The target was Activator of Hsp90 ATPase homolog 1-like protein, with the sequence: MGAARALELRAVTVDGLVEVVPYVDGRSLVDVVGRFESARGYSPAGAYGGLVPAFFRYGDAAHQWYGRGRVPAGGRAWVLACDCHEAGCWPFEVAVDADTTTVTWRDLTQPFRPEWDYSALGPFTFDRAQYDDAVRAVAHLFG

The starting design was a 65-residue helical minibinder: SELMDLALEMKEAAHEKDPAAFKRTAALLKEKFTKAELQEALEAVAASGEDPTLAEVLLAVVLEH

This is the structural model for those sequences.
């Protein structure tokens, strides 16, 4: 098990729309996933942006970062969205395993390419308290 | 049904990574059907367990409706 990583959720504005982008140890998750996909020859590679909070306003926002949202269900979360800004178009999915000390993103998946293998990229393990602080910092954007 | 035909078209647009087609079909679904009708279709697809990505695109439309 590697050392716990640091999560930061950064709000940015792209084409007049607020997006929330995860940063892991100071690196954009868009870049991390995109570089992994490019190295594997996966196409399209890096076709992501941050989550658009307006699409999650009906009570799922705080729960989805802990795998308890409705989109997706079953202990999973979308941590990136399509670069077109549509919620279901090209998400990046993780299983979220949270306990009192850690949160782990595992089973990283592009759901529209189940044959793409991300096992070498994850898992990402975060300190629970640091994770909670990151989520709390952007909670107001999700309503 | 027209609802299911549009939902499958939306899923195919996502699969092809065609955001213009995805946005157009999502808009048609919201225009032609109520949130309740879309939610009923979502529940039927989800209950089958056979097409999780179809369930996911329908849920995204329901949440945006």
């Amino acid at each position: 098990m590697g050392a716990a990583r640091a999560l930061e959720l950064r709000a940015v504005t792209v084409d007049g729309l607020v997006e929330v982008v995860p940063y892991v140890d100071g690196r954009s998750l868009v870049d991390v996933v995109g570089r992994f996909e490019s190295a594997r020859g996966y196409s399209p590679a890096g076709a992501y942006g941050g989550l658009v909070p307006a699409f999650f306003r009906y009570g799922d926002a705080a729960h989805q970062w802990y795998g308890r949202g409705r989109v997706p269900a079953g202990g999973r979360a979308w941590v990136l969205a399509c670069d077109c800004h549509e919620a279901g178009c090209w998400p990046f999915e993780v299983a979220v395993d949270a306990d009192t000390t850690t949160v782990t993103w595992r089973d990283l998946t592009q759901p529209f390419r189940p044959e793409w293998d991300y096992s070498a990229l994850g898992p990402f393990t975060f300190d629970r308290a640091q994770y909670d602080d990151a989520v709390r910092a952007v909670a107001h954007l999700f309503g | 049904s027209e609802l299911m035909d549009l939902a499958l078209e939306m899923k195919e647009a996502a699969h092809e990574k065609d955001p213009a087609a995805f946005k157009r079909t999502a808009a048609l679904l919201k225009e032609k059907f109520t949130k309740a009708e879309l939610q009923e279709a979502l529940e039927a697809v989800a209950a089958s367990g056979e097409d999780p990505t179809l369930a996911e695109v329908l849920l995204a439309v329901v949440l945006e409706h």

The site was mostly loop. The target's Cys82 to Trp90 stretch, with Phe112 and Arg113, met binder helices 1 and 2 and their connecting loop, while helix 4 lay against target Val71, Trp78, Pro111 and Phe112. All structures and outcomes here were computed, and none was measured in an assay. Each candidate was built on, and compared with, the best design so far, called the baseline.

The first candidate, F22W with L42Y, was predicted to bind on a par with the starting design, which stayed the baseline. In binder helix 2, tryptophan covered the same target residues as phenylalanine had, Glu86, Gly88 and Cys89. Binder position 42, in helix 3, made no lasting contact in either form.

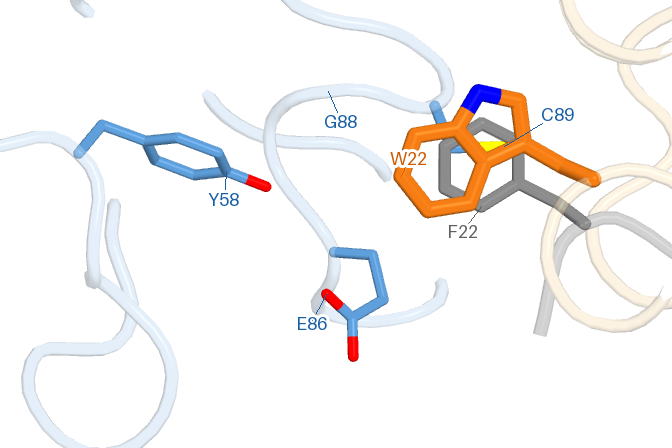
F22W near target Glu86, Gly88 and Cys89, with the old side chain gray, the new one orange and target residues blue. In every panel, a dashed line is a polar contact in that particular model; the discussion ignores those that don't recur across predictions.

For A14V with K17R, the prediction was weaker binding. Binder Ala14, in helix 1, had rested on target Cys89 and Phe112, and the binder's loop residue Lys17 had formed a salt bridge with target Asp83. The candidate could not be placed reliably, so crowding by the branched valine was only a possible cause.

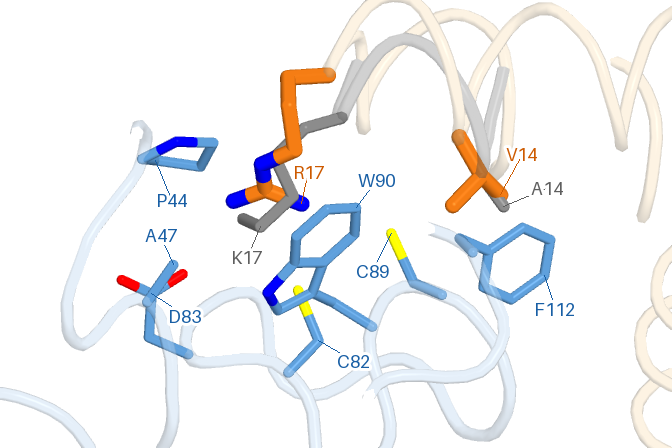
K17R and A14V with target Pro44, Asp83, Cys89, Trp90 and Phe112.

As a result of A60Q and L63V, predicted affinity rose. In binder helix 4, Ala60 had touched target Ala87, whereas the longer glutamine reached Trp78 and hydrogen-bonded to the backbone of Gly88. Binder Val63 kept leucine's contact with target Val71 and added Tyr58 and Arg70. Either change could have been responsible, and both entered the baseline.

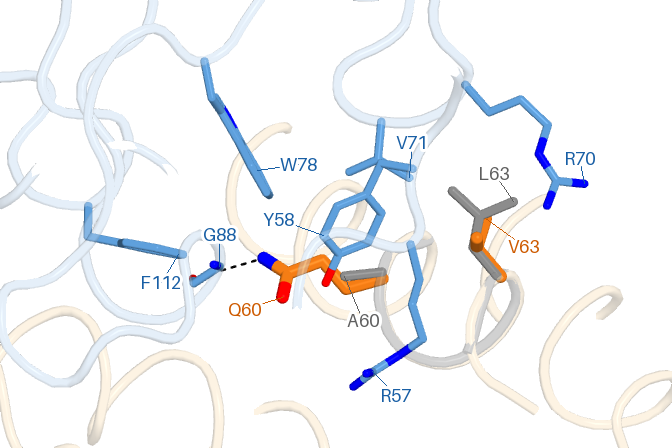
L63V and A60Q with target Tyr58, Val71, Trp78 and Gly88, the old binder laid onto the new pose.

In the model, P19A with L59K appeared to leave the binder worse at binding. Binder Pro19, in helix 2, had touched target Cys84 and Cys89, and alanine kept only Cys84. Binder Lys59 stayed on target Val71 and added a hydrogen bond to the Arg70 backbone, which perhaps could not repay the lost packing or proline's rigidity.

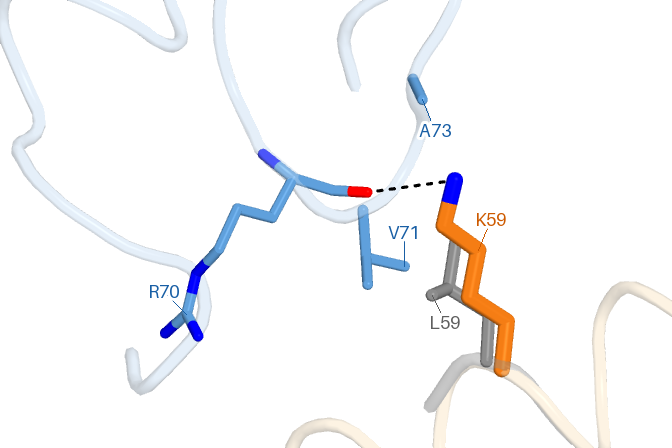
L59K beside target Arg70, Val71 and Ala73.

The computed affinity of the candidate with A14R and K17I came out far behind the baseline's. No dependable pose emerged. Arginine was plausibly too large for alanine's place against target Phe112, and isoleucine could not reproduce lysine's salt bridge to target Asp83.

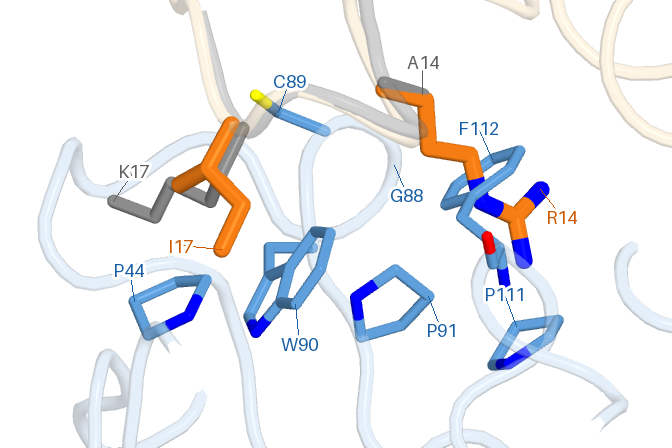
K17I and A14R laid onto the earlier design's pose, with target Pro44, Cys89, Trp90 and Phe112.

What H15N and L59N did was lower predicted affinity sharply. Binder Asn15, in helix 1, kept the backbone hydrogen bond to target Arg113 but replaced histidine's packing with another hydrogen bond. Binder Asn59 left target Val71 and bonded to the Arg70 backbone. Both traded packing for polar contacts, probably a poor exchange where water competes for the same partners.

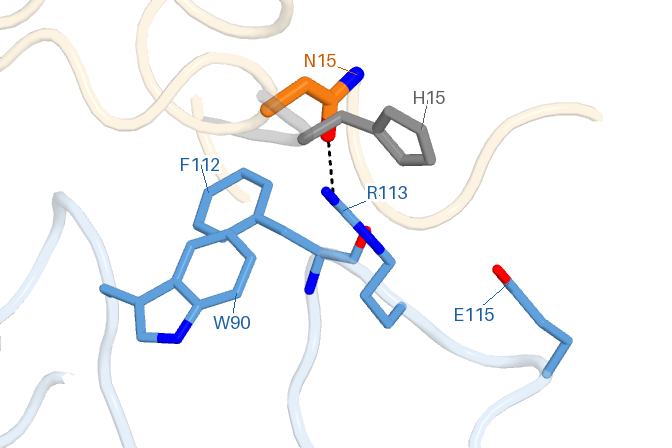
H15N with target Trp90, Phe112 and Arg113.

Against the target, the E64Y form was predicted to perform worse than the baseline. Binder Glu64, at the end of helix 4, had made a salt bridge with target Arg57 and a hydrogen bond to Tyr58. Tyrosine instead leaned on target Phe55 and Arg57 and bonded to the Phe55 backbone. The acid's interactions seemed worth more, despite the like charge of target Glu86 nearby.

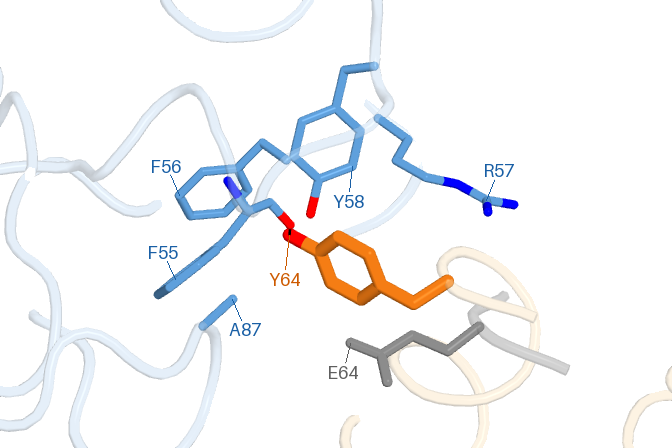
E64Y with target Phe55, Arg57 and Tyr58.

For H15D with E56V, the computed verdict was weakened binding. Binder Asp15 formed a salt bridge with target Arg113, where histidine had packed. In helix 4, Val56 lost glutamate's hydrogen bond to target Trp78 and lay against that ring, Gly88 and Phe112. The whole binder shifted, its Thr53 losing a hydrogen bond to target Pro111 and its Gln60 leaving Trp78, so the cost may have been spread across the interface.

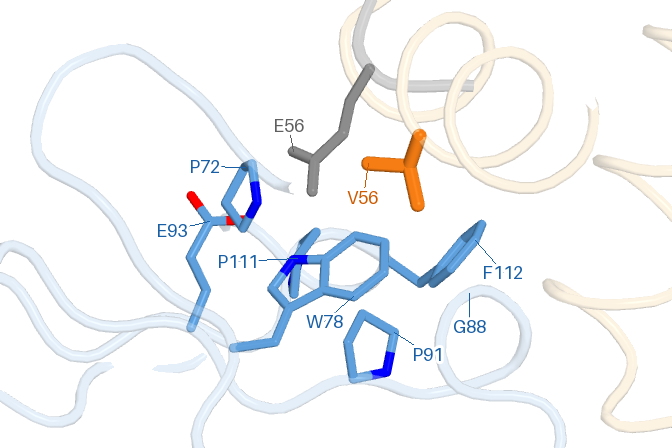
E56V among target Trp78, Gly88, Glu93 and Phe112.

With A14D and P19F, a great deal of predicted affinity was lost, and the binder had no well-defined placement. Compact binder residues had sat against target Phe112, Cys84 and Cys89. Burying a charge or forcing in a large ring could each have spoiled that fit.

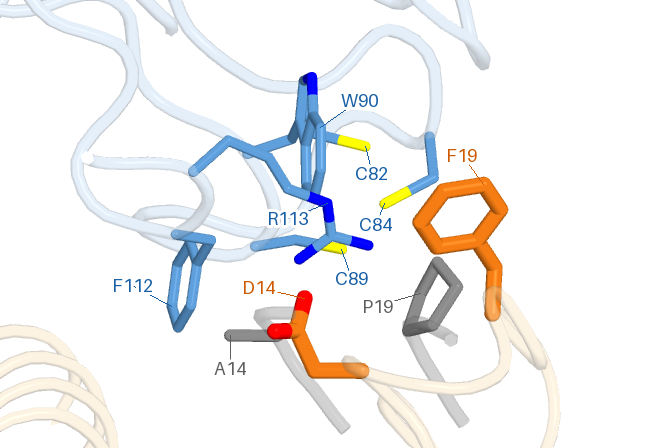
P19F and A14D with target Cys84, Cys89 and Phe112.

As modelled, K17L with K23E left the binder far worse at binding. The pose was too uncertain to read. Leucine could not pair with target Asp83 as binder Lys17 had, and binder position 23, in helix 2, had touched target Glu86, which would presumably repel a glutamate.

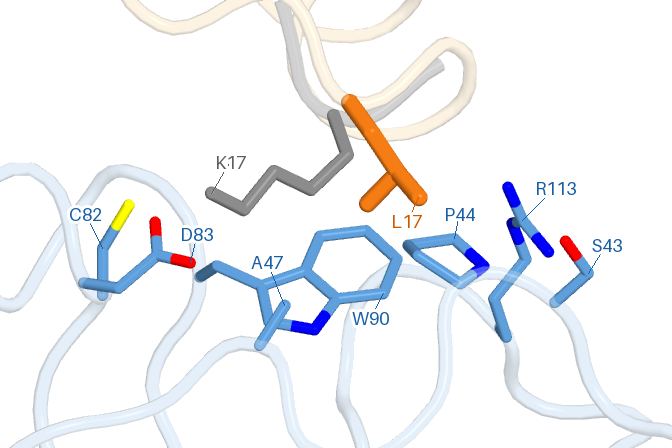
K17L laid onto the earlier design's pose, with target Pro44, Asp83 and Trp90.

Set against the baseline, the predicted affinity of the A26K candidate came out ahead. Binder Ala26, further along helix 2, had made no consistent contact, but lysine was long enough to form a salt bridge with target Glu86. Binder Phe22 also regained contact with that glutamate, although Pro19 slipped off target Cys89. The new charge pair was the likeliest source of the gain, and A26K was carried forward.

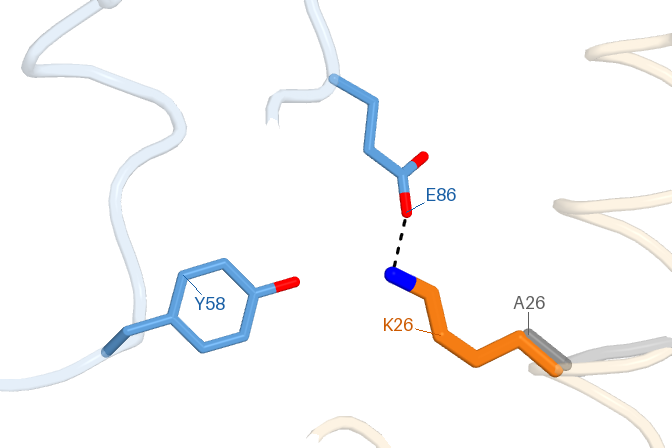
A26K with target Tyr58 and Glu86.

The effect of K23Y with K35A was to keep predicted affinity about the same, and neither was retained. Binder Tyr23 stayed on target Glu86 and added a hydrogen bond to the Cys89 backbone, while Ala35 removed a helix 3 positive charge near target Arg70. However, binder Lys26 swapped its salt bridge for a hydrogen bond to target Tyr58, so gains and losses may have cancelled.

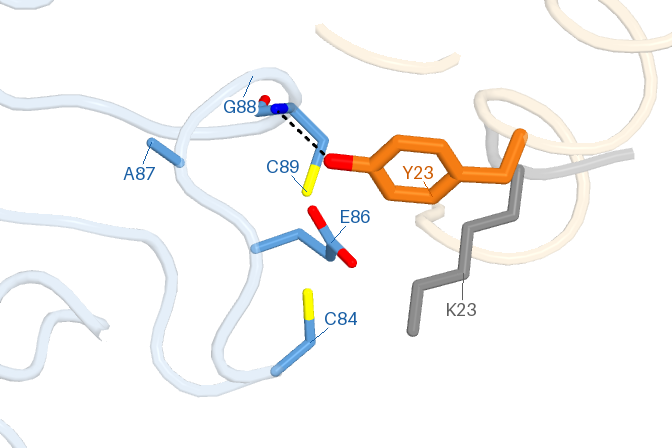
K23Y with target Cys84, Glu86 and Cys89.

The form carrying A14G and K17H performed better than the baseline in predicted binding. Binder Gly14 only grazed target Cys89, Trp90 and Phe112, where alanine had pressed on Phe112. Binder His17 gave up target Cys82 and the Asp83 salt bridge, kept Pro44 and Trp90, and added Ala47. Removing the methyl group may have let the surfaces settle together, since binder Phe22, Thr53 and Glu56 gained packing on target Phe112, Pro111 and Pro72, respectively. Both changes joined the baseline, their separate contributions unknown.

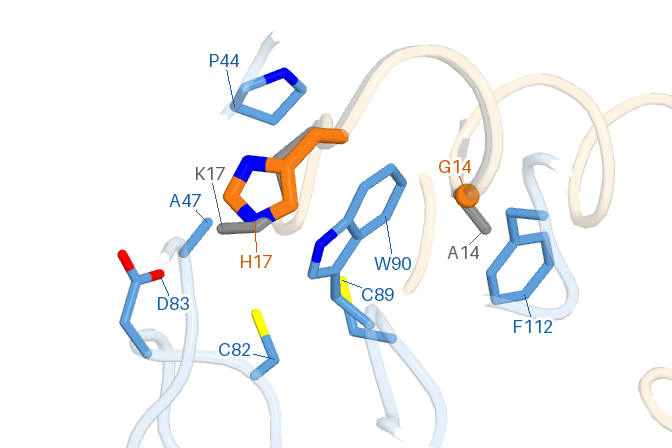
K17H and A14G with target Pro44, Ala47, Asp83, Trp90 and Phe112.

For E16R with E56N, the prediction was a loss of binding strength. Binder position 16, in helix 1, merely brushed target Arg113 before and after. Binder Glu56 had lain against target Pro72 and Trp78, which the shorter asparagine hardly reached. That may have outweighed any relief from removing a negative charge near target Glu93.

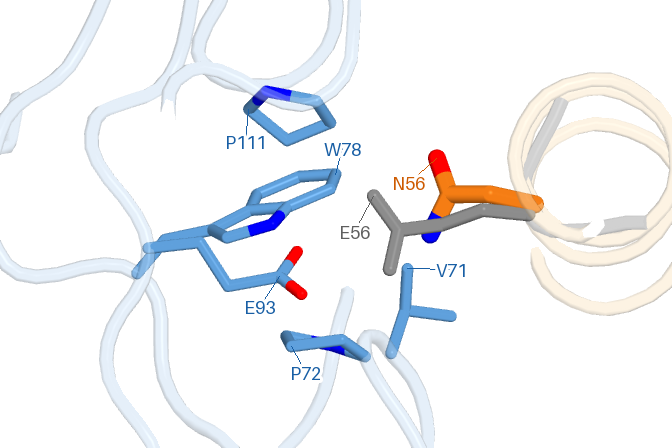
E56N with target Val71, Pro72, Trp78 and Glu93.

As a result of F22Y, predicted affinity was neither clearly gained nor lost, and the baseline stood. The binder's ring still sat on target Gly88, Cys89 and Phe112. Its new hydroxyl bonded to the Gly88 backbone, perhaps just repaying the cost of shedding water.

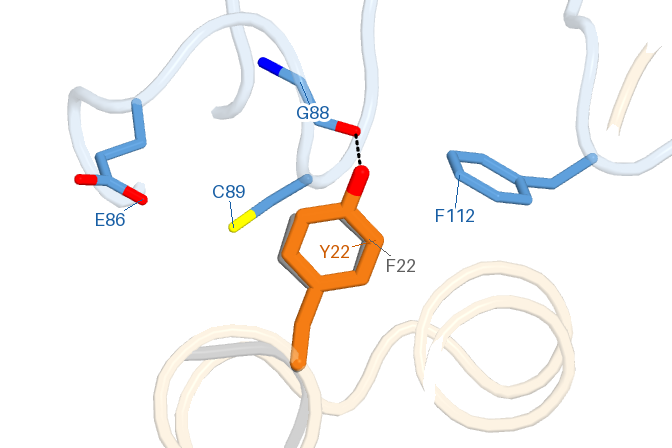
F22Y with target Gly88, Cys89 and Phe112.

In the model, F22W with E56L appeared to make binding far worse. Binder Trp22 kept phenylalanine's partners, while Leu56 stayed on target Trp78 and exchanged Pro72 for Pro111. These contacts did not explain so large a drop. The earlier tolerance of tryptophan cast suspicion on leucine, but that had been on a different baseline.

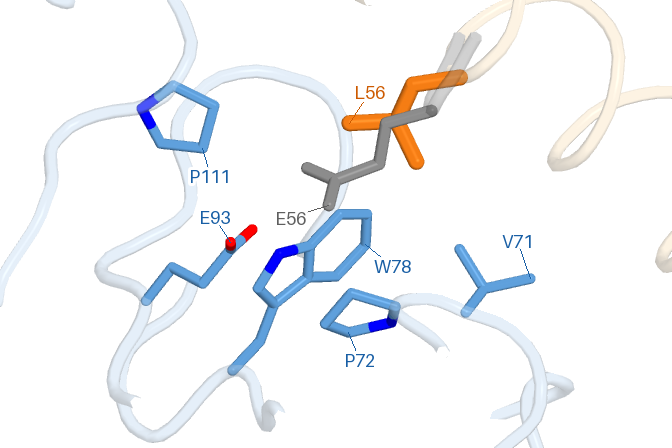
E56L with target Pro72, Trp78, Glu93 and Pro111.

The expected affinity of the candidate with T53V and L59I came out far behind the baseline's. Valine resembles threonine in shape but lacks the hydroxyl, and binder position 53 lost its hydrogen bond and packing with target Pro111, keeping only Phe112. Binder Ile59 still touched target Val71, but Glu56 came away from target Pro72 and Trp78. Either the missing hydroxyl or isoleucine's different branching could have unsettled helix 4.

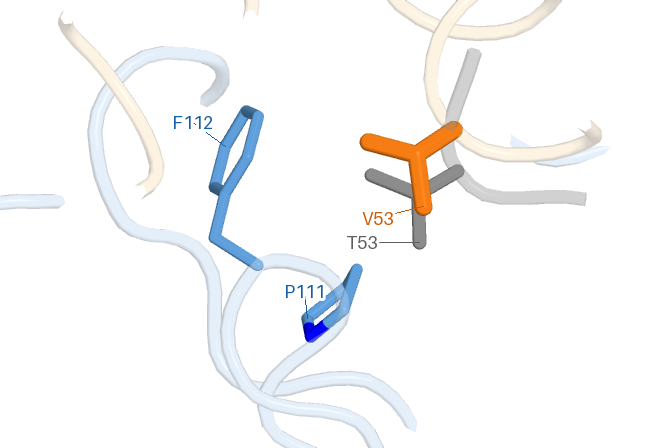
T53V with target Pro111 and Phe112.

The best design overall carried A14G, K17H, A26K, A60Q and L63V, and was predicted to bind far better than the start, with a confidently modelled interface: SELMDLALEMKEAGHEHDPAAFKRTKALLKEKFTKAELQEALEAVAASGEDPTLAEVLLQVVVEH

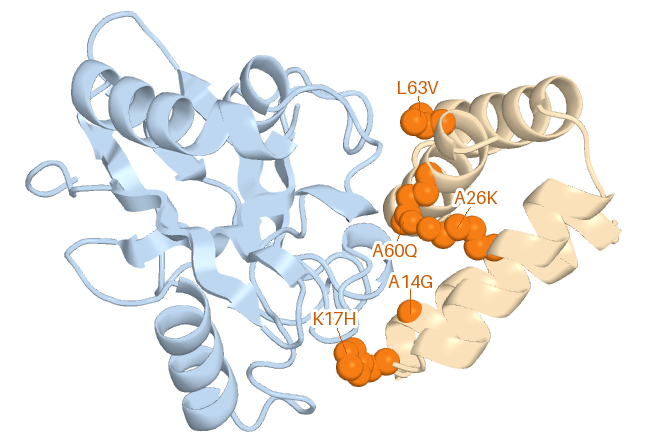
The final complex, with the target pale blue, the binder pale orange and side chains that differ from the start as orange spheres.

Around the binder's first two helices, the predictions favored a close fit and a positive charge facing the target's acidic loop. That meant glycine at 14 paired with histidine at 17 near target Trp90, histidine at 15 against target Arg113, proline at 19 on target Cys84 and Cys89, and lysine at 26 reaching target Glu86. Binder position 22 suited an aromatic ring, with phenylalanine and tyrosine about equal.

Along binder helix 4, they favored Thr53 and Gln60 bonding to the target backbone at Pro111 and Gly88, with Leu59 and Val63 covering target Val71. Glutamate was preferred at binder positions 56 and 64, beside target Trp78 and Tyr58, despite neighboring like charges. Since most changes came in pairs, the cautions are tentative, but the predictions argued against anything larger than alanine at binder position 14, an acid at 23, replacing either of those glutamates, or giving up packing merely to add a hydrogen bond.